# Side-chain edits in a minibinder against a Nocardioides PhoP family regulator

The target is a PhoP family transcriptional regulator from Nocardioides, possibly a single domain of it.

Target sequence: MLEVQEIRLDPEERRTWRGGEEIVLSRKEFDLVYALMTRAGDIVSREDLMREVWHTTFWTSSKTIDVHLGWVRRKLGDDSRQPHLITTIRGRGLRFETEDLRNGS

Starting binder sequence: SLLKRLEARFDALREEHDEADDEAVAYHKKVKALEKAQGGLSGKQEKEVKRTLKKYAKYHQSLLDQMEAVMAAIEAVEAQ

All structures and binding effects described here come from computational prediction rather than measurement.

## Trial 1. Positions 17 and 64

Changing histidine 17 to methionine and leucine 64 to glycine renders the binder neither more nor less potent in predicted binding. Binder His17 rests against target Thr64, and binder Leu64 against target Lys63, Thr64 and Val67, whereas both replacements only graze the surface. Binder His60 gains a hydrogen bond to target Thr64, which may offset some lost packing. The starting design remains the reference.

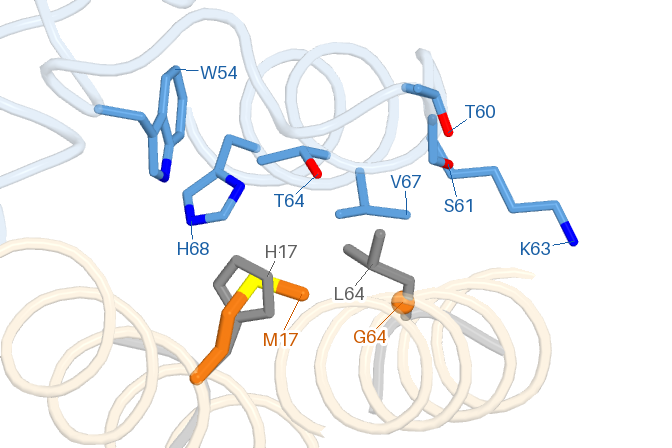
Histidine 17 to methionine and leucine 64 to glycine near target Lys63, Thr64, Val67 and His68, with old side chains gray, new ones orange and target residues blue. Here and below, any dashes link polar atoms that lie close in one sampled model; the text goes by what most predictions agree on, which may be fewer bonds.

## Trial 2. Positions 14 and 61

Predicted binding, given arginine 14 to histidine and glutamine 61 to tyrosine, drops. Binder Arg14 forms a salt bridge with target Glu29, which His14 replaces with hydrogen bonds to target Ser26, Glu29 and His68. Binder Tyr61 reaches target Trp59 and Ser61, where the glutamine made little contact. Losing the charge pair may outweigh these additions, although the two edits cannot be separated. Neither is kept.

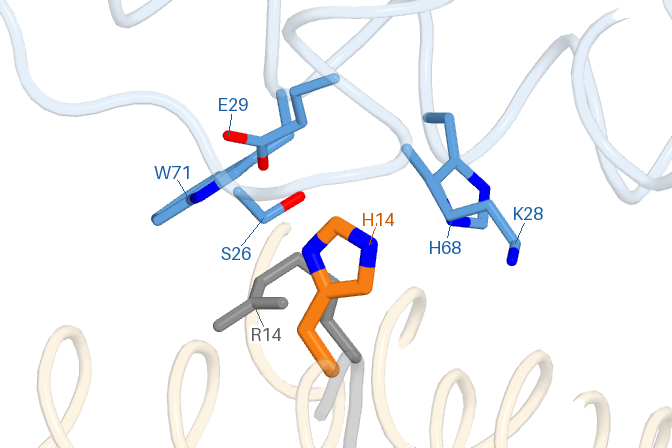
Arginine 14 to histidine, with target Ser26, Glu29 and His68.

## Trial 3. Position 7

For the glutamate 7 to arginine variant, we would expect weaker binding than the reference's. Both side chains lie against target Trp71, but only glutamate pairs with target Arg74. Elsewhere, binder Leu64 and Glu68 lose contact with target Val67, so the decline need not stem from the missing salt bridge alone. Glu7 stays.

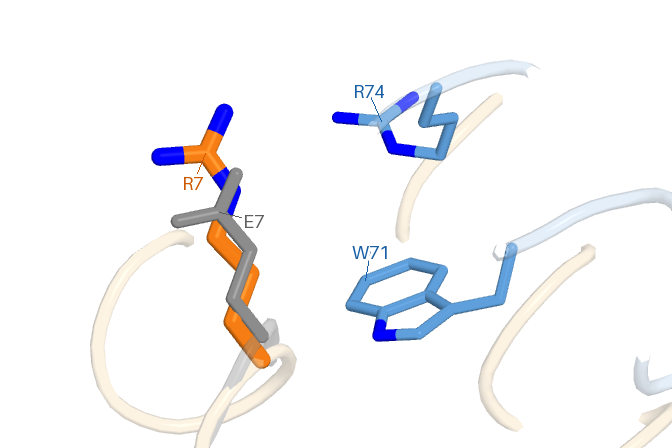
Glutamate 7 to arginine, with target Trp71 and Arg74.

## Trial 4. Position 11

With aspartate 11 to glutamate, the binder is expected to bind more tightly. Binder Asp11, in the first helix, sits near the like-charged target Glu29. Glu11 retains that neighbor but also packs against target Trp71, hydrogen-bonds to it and forms a salt bridge with target Lys75. The extra methylene probably brings the carboxylate within reach of these partners. This variant becomes the reference.

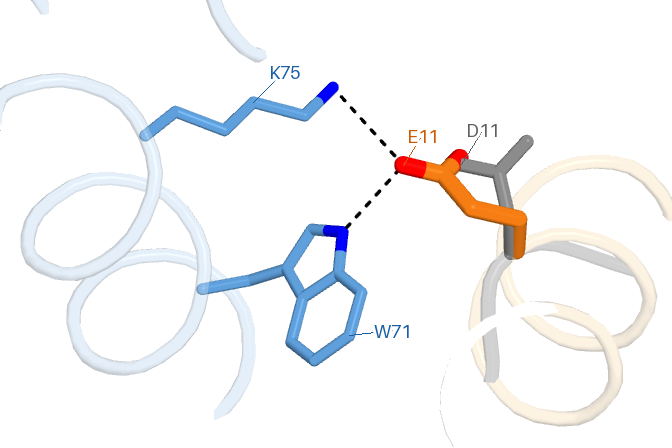
Aspartate 11 to glutamate, with target Trp71 and Lys75.

## Trial 5. Positions 21 and 57

Changing aspartate 21 to asparagine and alanine 57 to leucine renders the binder more potent in predicted binding. Binder Asp21 engages target Lys28 and Trp59; the neutral Asn21 instead lies against target Trp54 and hydrogen-bonds to its backbone, while binder Asp22 takes over the salt bridge to Lys28. In the second helix, Leu57 offers target Trp59 more nonpolar surface than alanine does. Either edit could account for the gain, and both enter the reference.

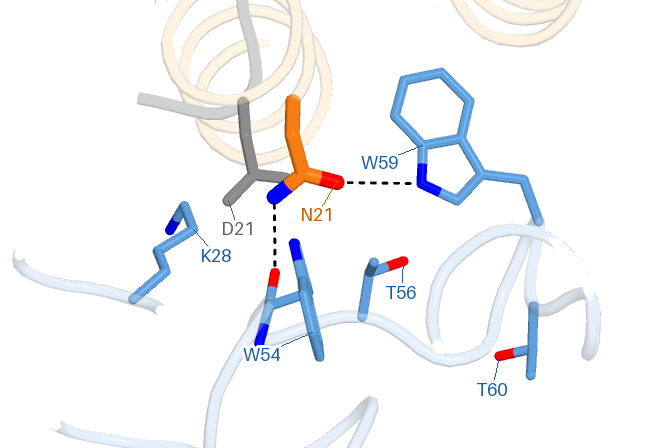
Aspartate 21 to asparagine, with target Lys28, Trp54 and Trp59.

## Trial 6. Positions 24 and 68

Predicted binding, given alanine 24 to glutamine and glutamate 68 to aspartate, stays level. Binder Gln24 adds a hydrogen bond to the alanine's existing contact with target Trp59. The shorter binder Asp68 preserves the salt bridge to target Lys63 but gives up packing against Lys63 and Val67. These effects may cancel, or both may be small. The reference is unchanged.

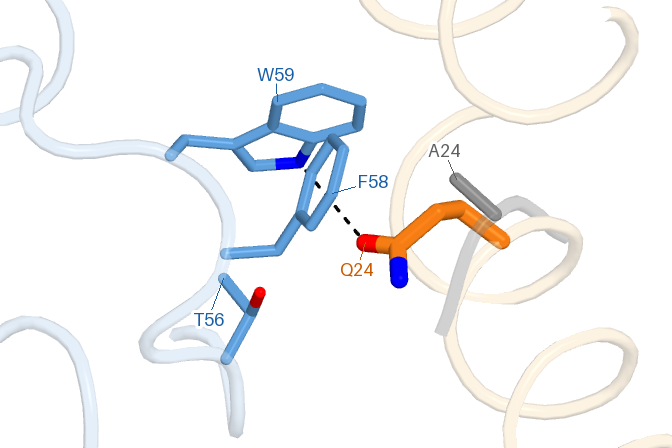
Alanine 24 to glutamine, with target Thr56, Phe58 and Trp59.

## Trial 7. Position 11

For the glutamate 11 to serine variant, we would expect much weaker binding than the reference's. Binder Ser11 scarcely reaches target Trp71, and the glutamate's hydrogen bond to that residue and salt bridge to target Lys75 both disappear. Removing the negative charge near target Glu29 apparently does not compensate. Glu11 is retained.

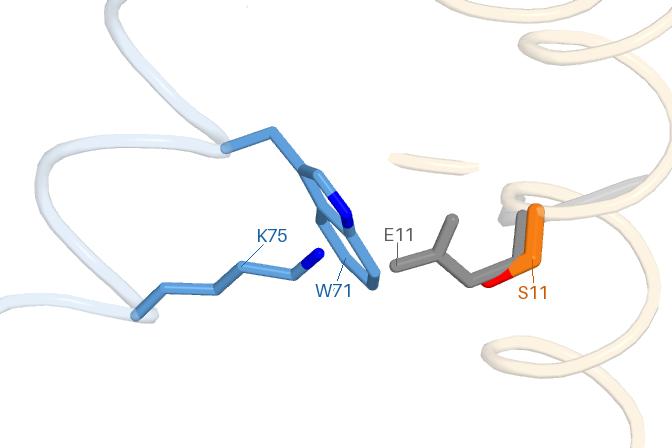
Glutamate 11 to serine, with target Trp71 and Lys75.

## Trial 8. Positions 3 and 10

With leucine 3 to serine and phenylalanine 10 to leucine, the binder is expected to bind far less tightly. Binder Leu3 only brushes target Arg74, and serine makes no lasting contact. Binder Phe10 spans target Val67 and Trp71, whereas Leu10 meets only Trp71, and neighboring Glu11 also stops packing against that ring. Poorer coverage of this nonpolar patch is a plausible cause, but position 3 may contribute. Both edits are discarded.

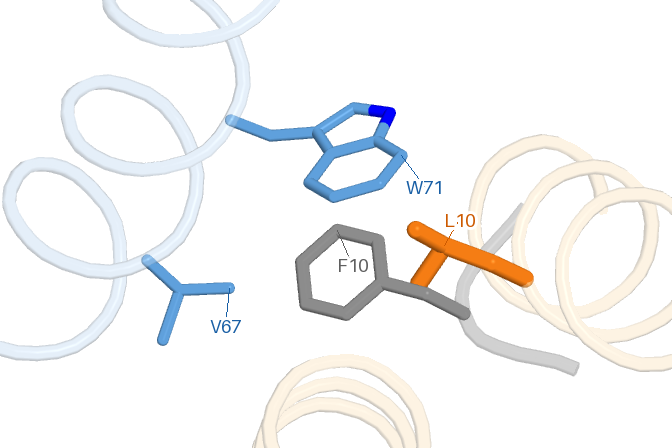
Phenylalanine 10 to leucine, with target Val67 and Trp71.

## Trial 9. Position 74

Changing isoleucine 74 to valine renders the binder neither more nor less potent in predicted binding. The smaller branched side chain still meets target Trp71, and binder Met71 gains contact with target Val67. The isoleucine's extra carbon appears dispensable. The reference keeps Ile74.

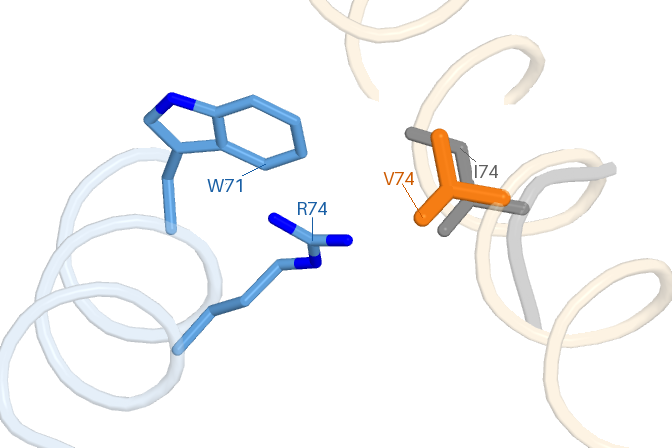
Isoleucine 74 to valine, with target Trp71 and Arg74.

## Trial 10. Position 60

Predicted binding, given histidine 60 to leucine, rises. In the reference, binder His60 lies against target Trp59 and hydrogen-bonds to target Thr64. Leu60 keeps only the tryptophan contact, and binder Tyr56 loses its own contact with that ring. The contacts alone do not explain the gain, though a nonpolar side chain may be less costly to bury beside the indole. This variant becomes the reference.

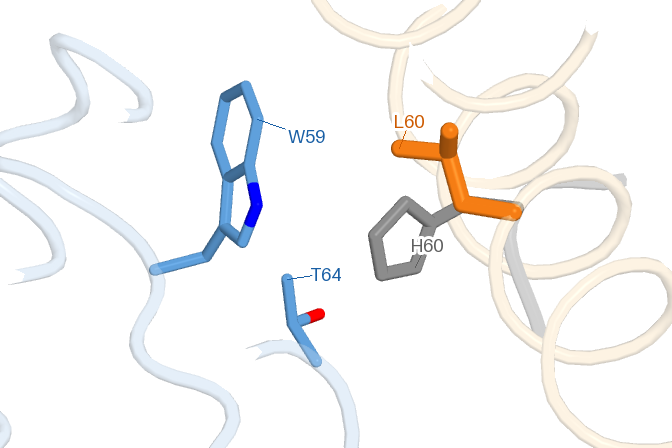
Histidine 60 to leucine, with target Trp59 and Thr64.

## Trial 11. Position 64

For the leucine 64 to threonine variant, we would expect binding on par with the reference's. Like the leucine, the binder's new threonine touches target Lys63 and Val67. It loses contact with target Thr64 but hydrogen-bonds to target Ser61, suggesting that a small polar residue can serve equally well here. Leu64 stays.

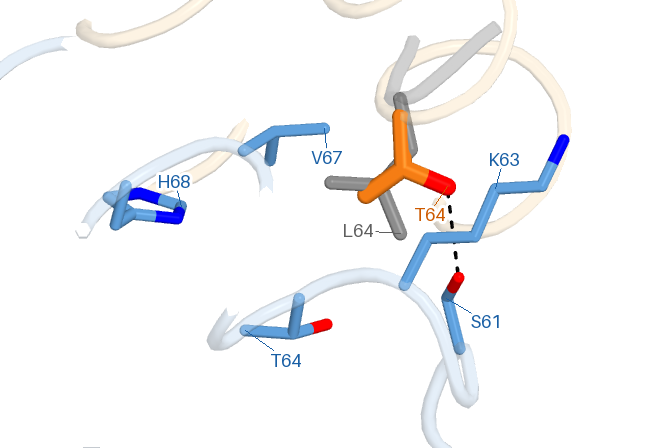
Leucine 64 to threonine, with target Ser61, Lys63, Thr64 and Val67.

## Trial 12. Positions 11 and 60

With glutamate 11 to aspartate and leucine 60 to histidine, the binder is expected to bind far less tightly. Binder Asp11 still hydrogen-bonds to target Trp71 but loses the packing against it and the salt bridge to target Lys75. Binder His60, like the leucine, contacts target Trp59. Each edit reverses an earlier individual gain, so both probably contribute. Neither is adopted.

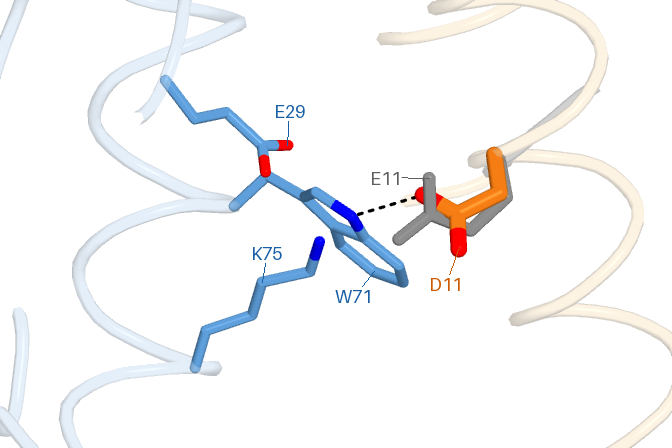
Glutamate 11 to aspartate, with target Glu29, Trp71 and Lys75.

## Trial 13. Positions 21 and 64

Changing asparagine 21 to proline and leucine 64 to phenylalanine renders the binder much less potent in predicted binding. Binder Pro21 still touches target Trp54 but lacks the hydrogen bond to its backbone, and proline tends to distort helices. Binder Phe64 contacts target Lys63 and Val67 but not Thr64, while binder Glu68 loses its salt bridge to Lys63. This trial cannot apportion the loss between the edits, and the reference stands.

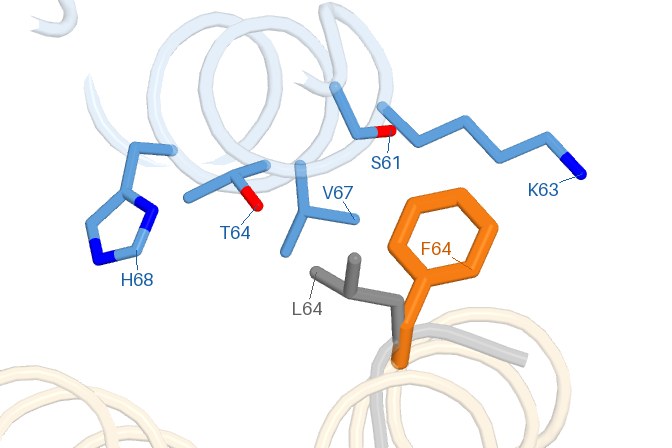
Leucine 64 to phenylalanine, with target Lys63, Thr64 and Val67.

## Trial 14. Position 7

Predicted binding, given glutamate 7 to arginine, stays level. Binder Arg7 keeps the contact with target Trp71 but replaces the salt bridge to target Arg74 with a nearby like charge. The same edit is unfavorable in trial 3, so its cost seems to depend on the surrounding interface; the Glu11 and Leu60 now present, among other changes, may make that salt bridge less important. Glu7 is retained.

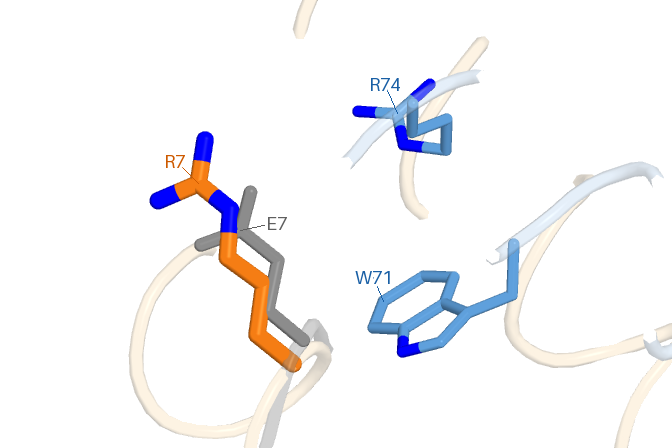
Glutamate 7 to arginine, with target Trp71 and Arg74.

## Trial 15. Position 64

For the leucine 64 to phenylalanine variant, we would expect much weaker binding than the reference's. The ring meets the same target residues as leucine: Lys63, Thr64 and Val67. However, binder Asp65 loses its salt bridge to Lys63, and binder Glu68 no longer packs against that lysine. Since threonine is tolerated here, as is glycine in a paired edit, crowding is a likely explanation. Phe64 alone could therefore account for the loss in trial 13. The edit is discarded.

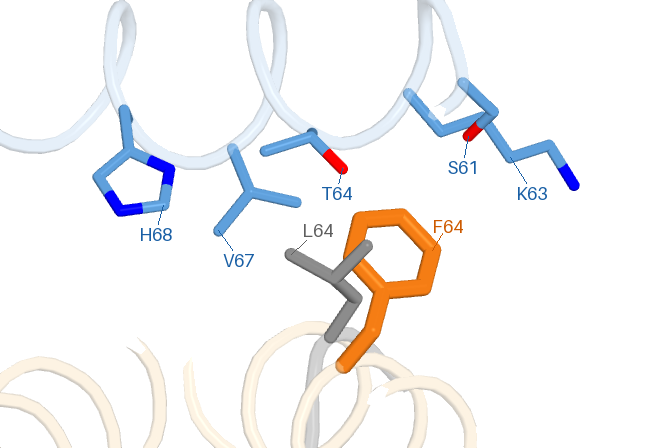
Leucine 64 to phenylalanine, with target Ser61, Lys63, Thr64 and Val67.

## Trial 16. Position 28

With histidine 28 to methionine, the binder is expected to bind just as tightly. Both side chains rest on target Phe58. Binder Lys29 joins that contact, while binder Leu53 shifts from Phe58 to target Trp59. This loop seems to accept either a ring or a flexible nonpolar chain. His28 stays.

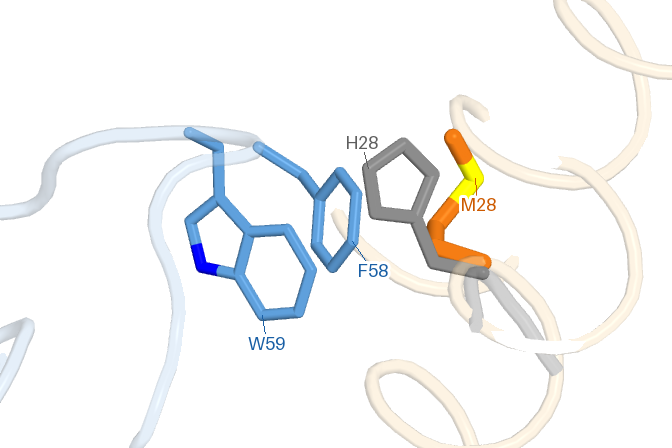
Histidine 28 to methionine, with target Phe58 and Trp59.

## Trial 17. Position 71

Changing methionine 71 to phenylalanine renders the binder neither more nor less potent in predicted binding. Both binder side chains cover target Gly70 and Trp71, and no other contacts change. The space over the glycine probably accommodates the ring without offering it a new partner. The reference keeps Met71.

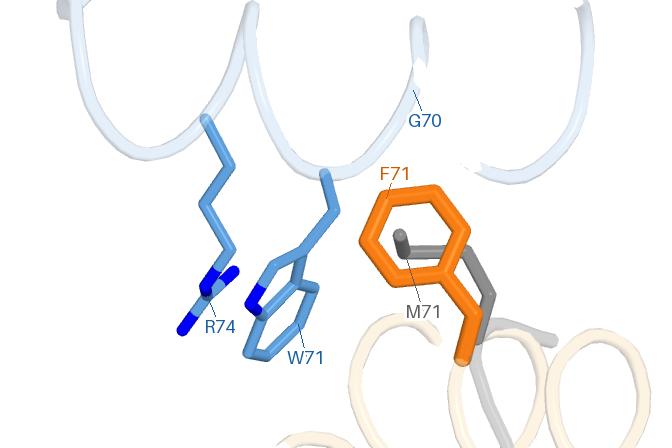
Methionine 71 to phenylalanine, with target Gly70, Trp71 and Arg74.

## Final design and target preferences

The best design is the trial 10 variant, which carries aspartate 11 to glutamate, aspartate 21 to asparagine, alanine 57 to leucine and histidine 60 to leucine. Its interface is modelled with confidence, and its predicted binding is much stronger than the starting design's.

Final binder sequence: SLLKRLEARFEALREEHDEANDEAVAYHKKVKALEKAQGGLSGKQEKEVKRTLKKYLKYLQSLLDQMEAVMAAIEAVEAQ

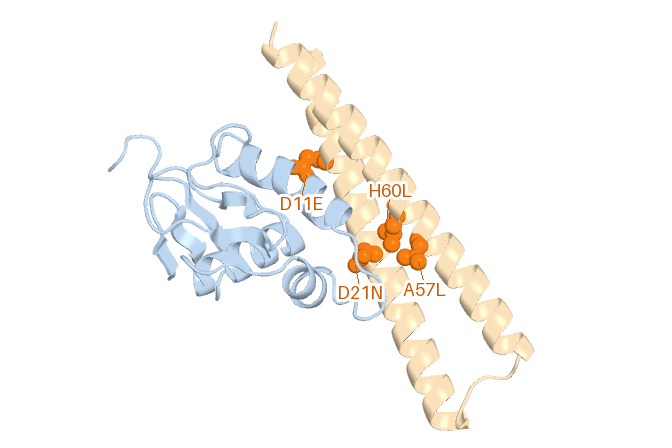
The whole final complex, with the target pale blue, the binder pale orange and side chains that differ from the start as orange spheres.

The predictions favor a binder that covers two aromatic sites on the target. At the helical Trp71, they favor glutamate at binder position 11, long enough to engage both the ring and target Lys75, with Phe10 extending to target Val67 and nonpolar side chains at binder positions 71 and 74. At the loop bearing target Trp59, they favor leucine at binder position 60. Leu57 and an Asn21 that hydrogen-bonds to the target Trp54 backbone are supported as a pair.

Around these sites, the modelled interface pairs binder Arg14 with target Glu29, and binder acidic residues with target Arg27, Lys28, Lys63 and Arg74. Binder positions 28, 71 and 74 tolerate the replacements tried, and position 64 accepts leucine or threonine.

The predictions most clearly disfavor a shorter side chain at binder position 11 and phenylalanine at position 64. Arginine at position 7 brings no predicted benefit. Replacing Phe10 or Arg14, or placing proline at position 21, also warrants caution, although that evidence comes only from paired edits.